Designing a nanobody against a halobacterial MIP18 family-like domain-containing protein

Target sequence: MSSAHQRTDSSSGPAHASEFVERRRADASAFEEYLWDVVDEIPDPHIPVSLVEMAMIYDIEAEDGTVFVEMTYPCMGCPAYDMIQNDIESCLTVLEGVDTVDVEVVWDPVWSKEMLTPAVREKMREAGISL

Starting nanobody sequence: DVQLVESGGGLVQAGGSLRLSCAASGFTISDYNVYWGRQAPGKGREWVSGILAKGGFLAYASSVKGRFTISRDNAKNTLYLQMNNLKPEDTALYYCAKGRNPNSFFSDFATIAYWGQGTQVTVSS

The two are predicted to dock like this:
Amino acid sequence: MSSAHQRTDSSSGPAHASEFVERRRADASAFEEYLWDVVDEIPDPHIPVSLVEMAMIYDIEAEDGTVFVEMTYPCMGCPAYDMIQNDIESCLTVLEGVDTVDVEVVWDPVWSKEMLTPAVREKMREAGISL
Amino acid sequence: DVQLVESGGGLVQAGGSLRLSCAASGFTISDYNVYWGRQAPGKGREWVSGILAKGGFLAYASSVKGRFTISRDNAKNTLYLQMNNLKPEDTALYYCAKGRNPNSFFSDFATIAYWGQGTQVTVSS
């Protein structure tokens, strides 16, 4: 009963996605932390929360004038994909030292509503949104 | 008693340069996001550039990146905008602005209630 399922089985709650992202942010430079702050200002097109609050952003790294964004979506086939990726690129390229933005969409780990923090779920409930 | 006073505008030919100044009083310029914005005749206000309170990072609208340079002199409590390779579409009233929330940038600019009177920049072809 022991073995590998403890941390990777993370059926216990929303914190496992936060921990995934938090570990990756722990190594962020001051500039990379600011890139996270910028992306956290980009709203989801339908929900009154940011792309970061929606747990759509898995990693942000900067190297040699390129910002690499690893992200996901709550469902496949969302018609807003191009708009969201364009918003990320537009907001990040304003910064000195950012020449290009490379957005990679990944599906591992699969997005789940358990990735949302209690504070974000409360924001959604106050706006009348049920997950 | 927050005050922002812009200067350095004028008439310049395309390809020319100008340096704008914004003398700030009533607050310490390094404690807040500070911005340059502009408004062309018949247009809405457009964000141009900013210095972030957090980290001191610089940001530029895509239309001016590579041509304009924002800077500040904390000892003089003054914000600057060096504008090079000016184009007729840069013609506008230029104003500086003080942010309220040092933890955000775009949302902070969108809610600015206080900015200076502006200095006119006119770029002739």
């Amino acid at each position: 009963m022991s073995s590998a399922h403890q941390r990777t089985d993370s059926s216990s709650g929303p914190a496992h996605a936060s921990e995934f992202v938090e570990r990756r942010r722990a190594d962020a430079s001051a500039f990379e932390e600011y890139l996270w702050d910028v992306v956290d200002e980009i709203p989801d097109p339908h929900i009154p929360v940011s792309l970061v609050e929606m747990a759509m952003i898995y990693d942000i790294e900067a190297e040699d004038g390129t910002v690499f964004v690893e992200m996901t979506y709550p469902c496949m086939g969302c018609p807003a994909y191009d708009m969201i990726q364009n918003d990320i690129e537009s907001c990040l390229t304003v910064l000195e030292g950012v020449d290009t933005v490379d957005v990679e969409v990944v599906w591992d780990p699969v997005w789940s509503k358990e990735m949302l923090t209690p504070a974000v779920r409360e924001k959604m409930r106050e706006a009348g949104i049920s997950l | 008693d927050v005050q922002l006073v812009e200067s350095g505008g004028g008439l310049v030919q395309a390809g020319g340069s100008l340096r704008l100044s914004c003398a700030a009083s009533g607050f310490t310029i390094s404690d807040y996001n500070v911005y340059w914005g502009r408004q062309a005749p018949g247009k809405g206000r457009e964000w141009v550039s900013g210095i972030l309170a957090k980290g001191g990072f610089l940001a530029y609208a895509s239309s001016v990146k590579g041509r304009f340079t924002i800077s500040r002199d904390n000892a003089k409590n003054t914000l600057y905008l060096q504008m090079n390779n000016l184009k007729p579409e840069d013609t506008a009233l230029y104003y500086c602005a003080k942010g309220r929330n040092p933890n955000s940038f775009f949302s902070d600019f969108a809610t600015i209630a206080y900015w200076g009177q502006g200095t006119q920049v006119t770029v002739s072809s």

The site spans two helical stretches of the target, one carrying F31, Y34, D37, V38 and E41, the other carrying C91 and leading into a loop with V94, L95 and E96. It mixes hydrophobic surface with acidic side chains.

The binder's CDR2 loop rests L52 and F57 against target Y34 and pairs K54 with target D37. Binder W47, L58, A59, Y60 and K65 hold the target loop, while CDR3 residues 104 to 107 gather around target E41. All structures and outcomes here are computed predictions, not measurements. Each design adds substitutions to the best binder so far, called the working design.

Q: Hypothetically, would F57M/S104Y make binding worse or better?

A: Worse, by prediction. M57 keeps the contacts with target F31 and Y34 but loses A30, while Y104 lies against target E41 as serine does. Reduced helix coverage may be the cost.

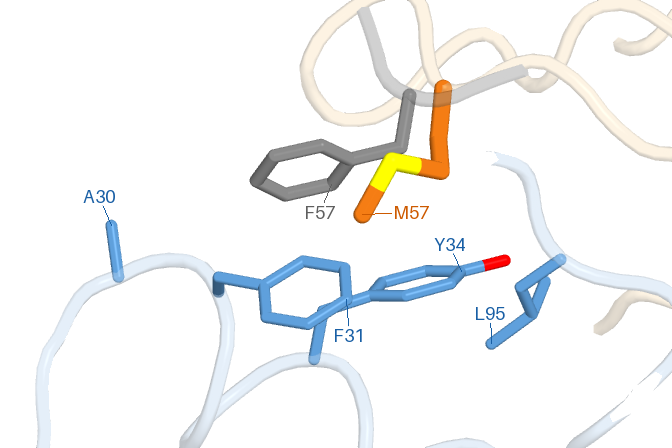
F57M near target A30, F31 and Y34, with the old side chain gray, the new one orange and target residues blue. Dashes in these pictures mark polar contacts in a single prediction; some don't hold up in repeat predictions, and the text doesn't count them.

Q: Is F105M/S107H predicted to be the better binder?

A: No, it is predicted to be far worse. Originally, both positions hydrogen bond to target E41 through the backbone, and S107 adds a side-chain bond. The variant cannot be placed reliably, perhaps because that network is disturbed.

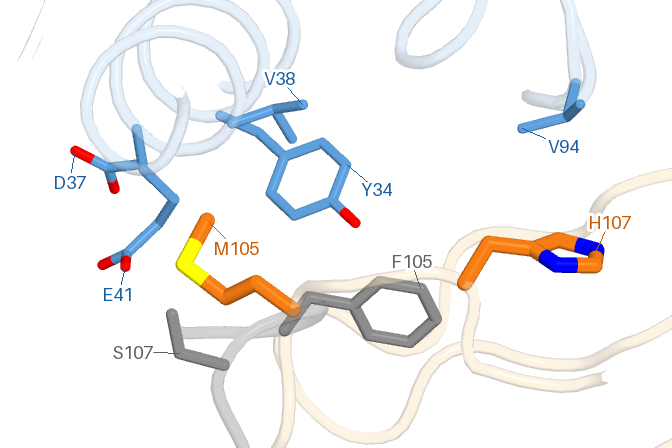
F105M/S107H near target V38, E41 and V94.

Q: Is it fair to expect K54R/L58G/A59R to outperform the working design?

A: No, it falls far short, with no dependable binding pose. The original residues meet target D37, E96 and V94, respectively. Glycine may loosen the backbone pairing with E96, and R59 may crowd hydrophobic V94.

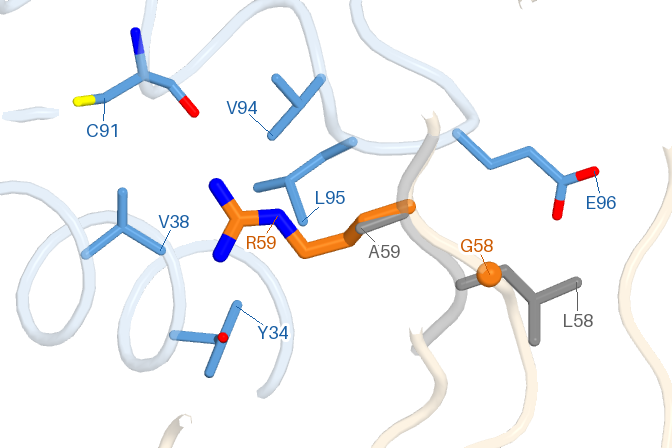
L58G/A59R laid onto the earlier pose, near target V94, L95 and E96.

Q: Is predicted binding diminished by L52I/F105Q/F106Y?

A: Yes, greatly, and the pose becomes uncertain. L52 normally touches target Y34, F105 bonds to target E41, and F106 nestles among target V38, E41, C91 and V94. An added hydroxyl could suit that largely nonpolar patch poorly.

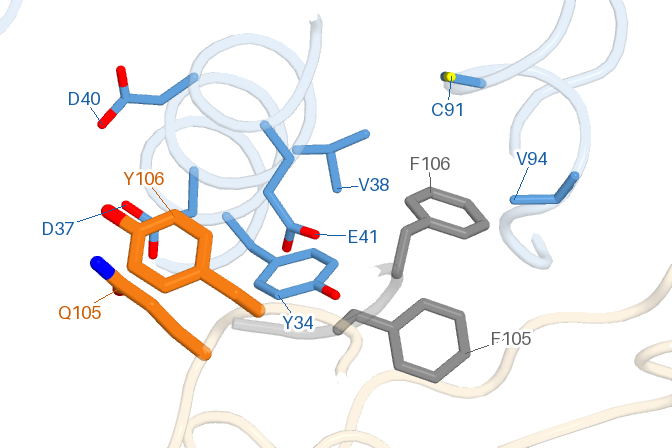
F105Q/F106Y laid onto the earlier pose, near target V38, E41 and C91.

Q: Is L52M/K54F/L58R likely to make the modelled binder stickier?

A: No, it is predicted to be much less sticky. Phenylalanine cannot reproduce K54's salt bridge to target D37. Without a trustworthy pose, the fate of the contacts with target Y34 and E96 is unknown.

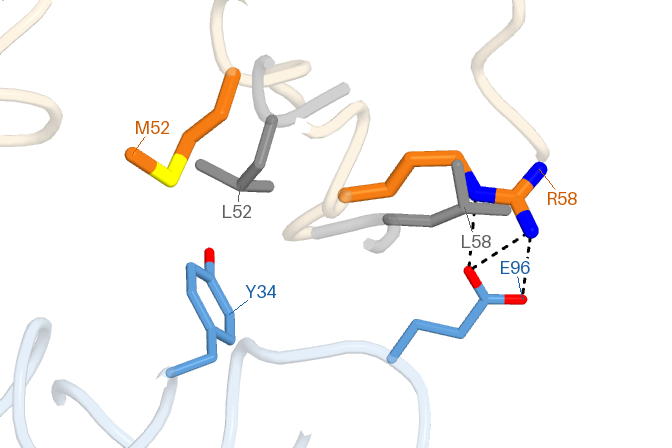
L52M/L58R near target Y34 and E96.

Q: Would F57Y/L58K/F105P make predicted binding worse or better?

A: Better, and this becomes the working design. Y57 keeps target F31 and Y34 but loses A30, so that contact is evidently dispensable. K58 preserves the backbone pairing with target E96 and brings a complementary charge nearby.

P105 only grazes target V94. Binder positions 105 to 107 give up their backbone bonds to target E41, while N103 gains one and meets target D37. Binder Y60 also gains contact with target E96. Proline may reshape CDR3, though its effect is not isolated.

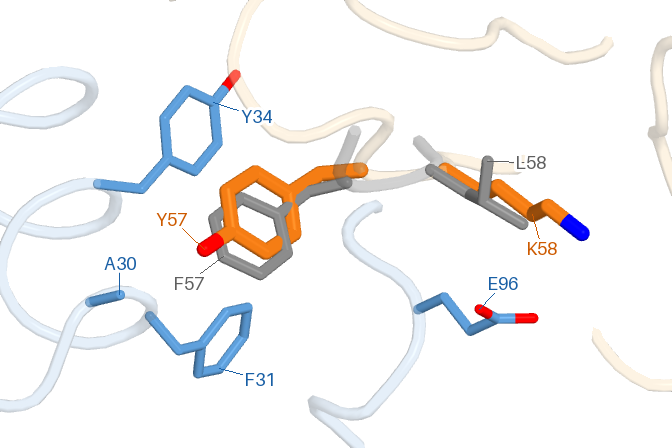
F57Y/L58K near target F31, Y34 and E96.

Q: Can A59V/P102Y/S107H be expected to outperform the working design?

A: No, it underperforms by a wide margin. V59 touches target V94 and L95 just as alanine does, Y102 loses a faint contact with target E41, and H107 only brushes the target. These small shifts do not explain the drop.

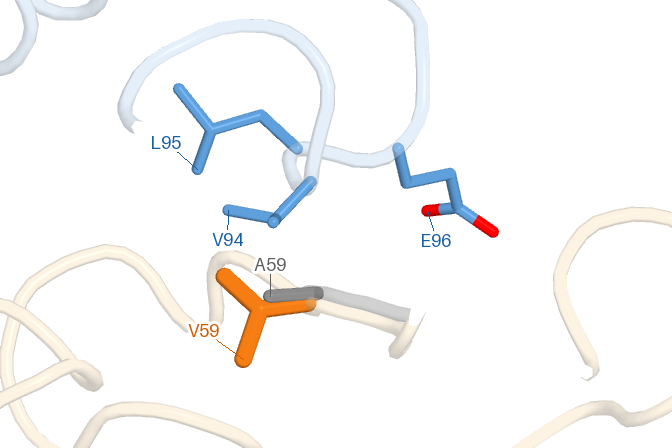
A59V near target V94, L95 and E96.

Q: Does F106R/F109E/T111D diminish computed binding?

A: Yes. Position 106 moves from target C91 and V94 to V38 and E41, and binder N103 loses contacts with target D37 and E41. Positions 109 and 111 make no lasting contact before or after. Arginine seems a poor replacement for the hydrophobic ring.

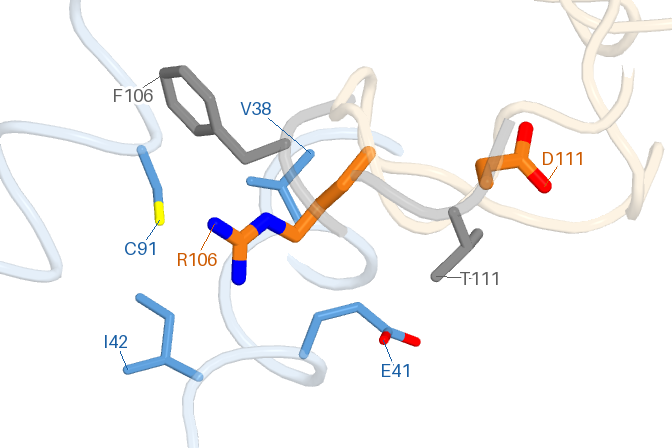
F106R/T111D near target V38, E41 and C91, with the old binder laid onto the new pose.

Q: Is L52G/F106Y expected to make the binder stickier?

A: No, far less sticky in the prediction, with no settled pose. Glycine removes the side chain resting on target Y34, and tyrosine adds polarity to the ring facing target C91 and V94. Either could be responsible.

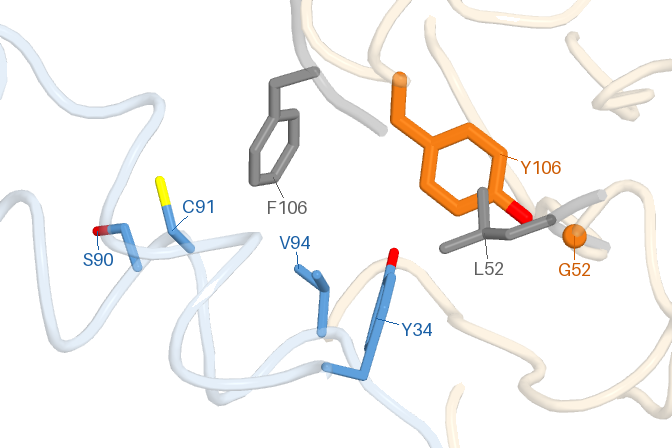
L52G/F106Y laid onto the earlier pose, near target Y34, C91 and V94.

Q: Hypothetically, would Y57I/F106M bind worse or better?

A: Far worse, as modelled. I57 keeps target Y34 but loses F31, and M106 leaves target C91 and V94, merely skimming L95. Aromatic rings probably cover these patches more fully.

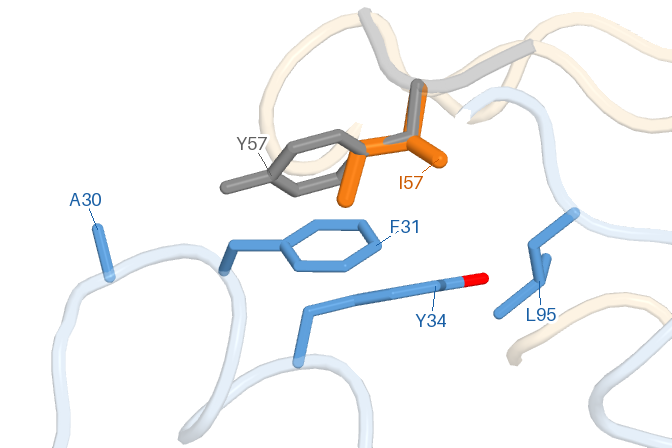
Y57I near target F31 and Y34.

Q: Is S104G/P105N predicted to be the better binder?

A: No, much worse. N105 gains hydrogen bonds to target E41, but binder positions 103 and 104 lose their backbone bonds to it, and F106 trades target C91 for L95. A more flexible loop may cost more than the new bonds return.

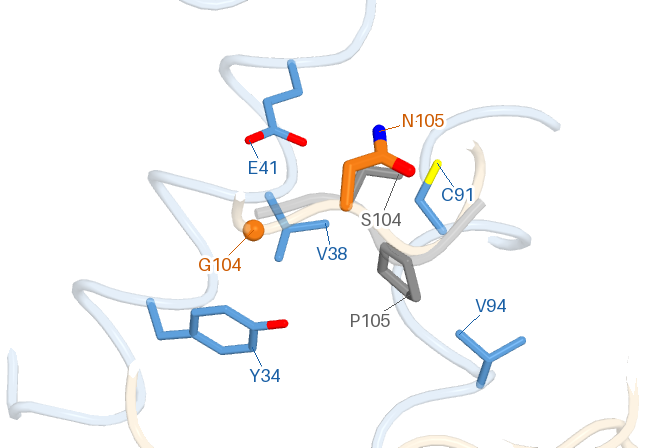
S104G/P105N near target E41, C91 and V94.

Q: Is it fair to expect N103D/S104I to outperform the working design?

A: No, it does far worse. N103 hydrogen bonds with target Y34 and E41 and lies against D37, whereas D103 holds no stable contact, plausibly repelled by the two acids. Position 104 also loses its backbone bond to target E41. New contacts from binder Y57 and P105 do not compensate.

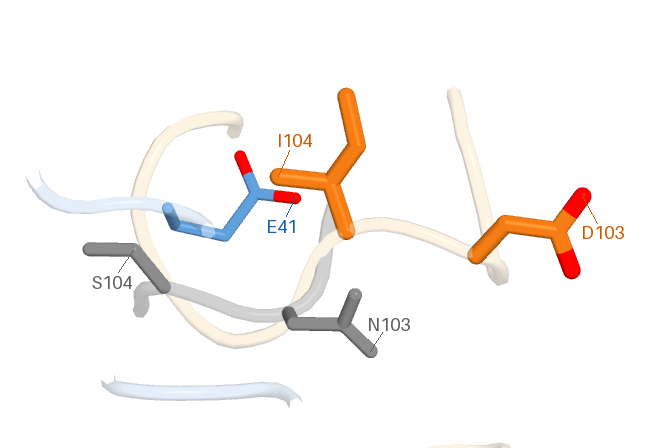
N103D/S104I near target E41, with the old binder laid onto the new pose.

Q: Is predicted binding diminished by S104I/A113G?

A: No, it is enhanced, and this becomes the working design. I104 keeps the backbone bond to target E41 and adds packing against V38, E41 and C91, while binder P105 settles onto target V94. Position 113 stays off the interface.

Added hydrophobic contact is the likeliest reason, although G113 could act indirectly. Since S104I also appears in the previous design, suspicion there falls on N103D.

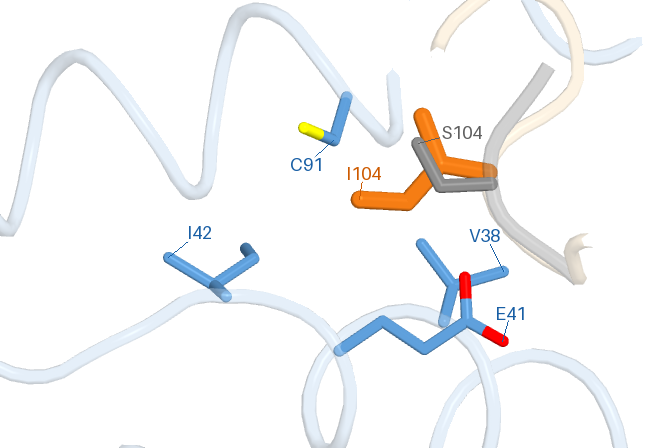
S104I near target V38, E41 and C91.

Q: Is K54R/P102I/N103S likely to make the modelled binder stickier?

A: No, predicted binding is about unchanged, so the working design stays. R54 retains the salt bridge to target D37 and adds packing there and on Y34. I102, like proline, only grazes target E41. S103 reproduces asparagine's contacts, suggesting that another small, neutral, polar residue can serve.

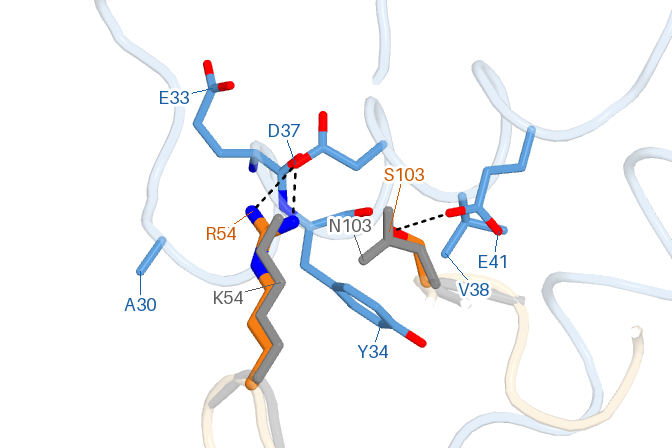
K54R/N103S near target Y34, D37 and E41.

Q: Would Y57F/P105F make predicted binding worse or better?

A: Far worse, and no reliable pose emerges. Y57 covers target F31 and Y34, and P105 covers target V94. Both substitutions restore starting residues, so context seems to matter: F105 may no longer fit beside I104.

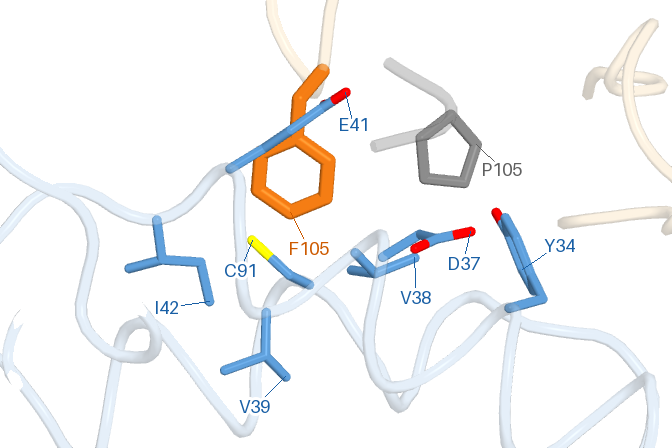
P105F laid onto the earlier pose, near target Y34, V38 and E41.

Q: Is P105W/F106W predicted to be the better binder?

A: No, it is predicted to be much poorer. W105 still meets target V94, but W106 loses target C91 and V94, and binder N103 loses target Y34, D37 and V38. The larger rings may displace the loop.

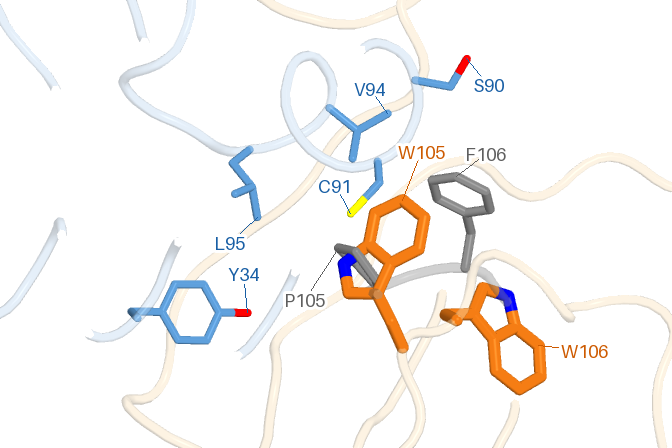
P105W/F106W near target C91 and V94, with the old binder laid onto the new pose.

Q: Can A59F/P102E/P105I be expected to outperform the working design?

A: No, it falls far behind. F59 keeps target V94 and L95, E102 loses a glancing contact with target E41, and I105 shifts from target V94 to Y34 and E41. Despite new hydrogen bonds, binder K54 loses its salt bridge and N103 loses target Y34 and V38, suggesting an unfavorable rearrangement.

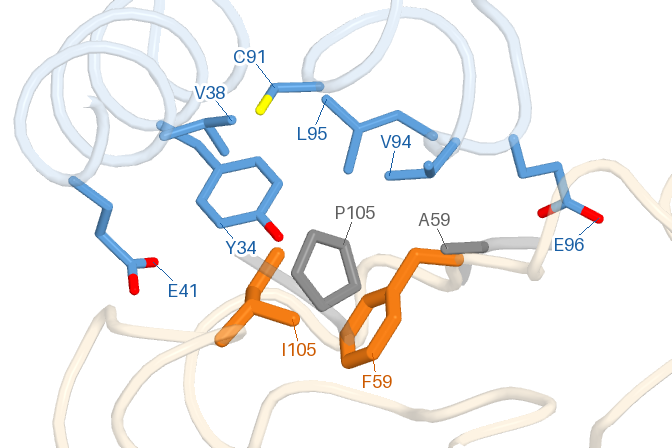
A59F/P105I near target Y34, E41, V94 and L95.

The best design overall carries F57Y/L58K/S104I/F105P/A113G. It is predicted to bind far better than the start, with a confidently modelled interface.

Final sequence: DVQLVESGGGLVQAGGSLRLSCAASGFTISDYNVYWGRQAPGKGREWVSGILAKGGYKAYASSVKGRFTISRDNAKNTLYLQMNNLKPEDTALYYCAKGRNPNIPFSDFATIGYWGQGTQVTVSS

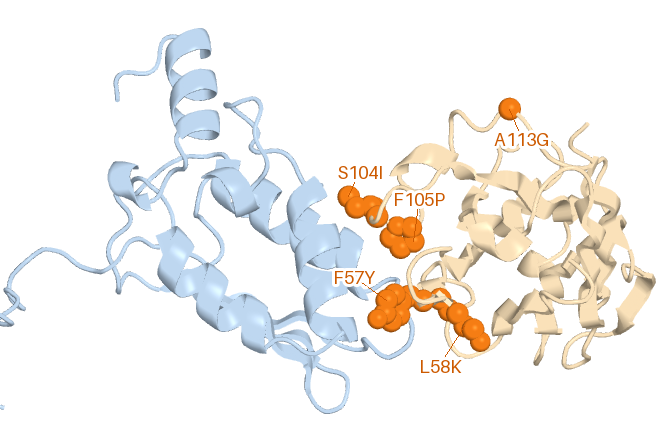
The final complex, with the target pale blue, the binder pale orange and side chains that differ from the start as orange spheres.

The predictions favor a binder that covers the target's hydrophobic surface while satisfying its acids. In CDR3, that means a small, neutral hydrogen-bonding residue at 103, isoleucine at 104 against target V38 and C91, proline at 105 on target V94, and phenylalanine at 106 on target C91 and V94.

In CDR2, they favor leucine at 52 and an aromatic ring at 57 against target Y34, a positive charge at 54 for target D37, lysine at 58 beside target E96, and a small alanine at 59. Framework W47, Y60 and K65 also hold the target loop, though they are never varied.

The predictions disfavor designs that add acids to CDR3, enlarge A59, put histidine at 107, or replace L52, P105 or F106. Because substitutions always come in groups, each of these preferences is an inference from the overall pattern.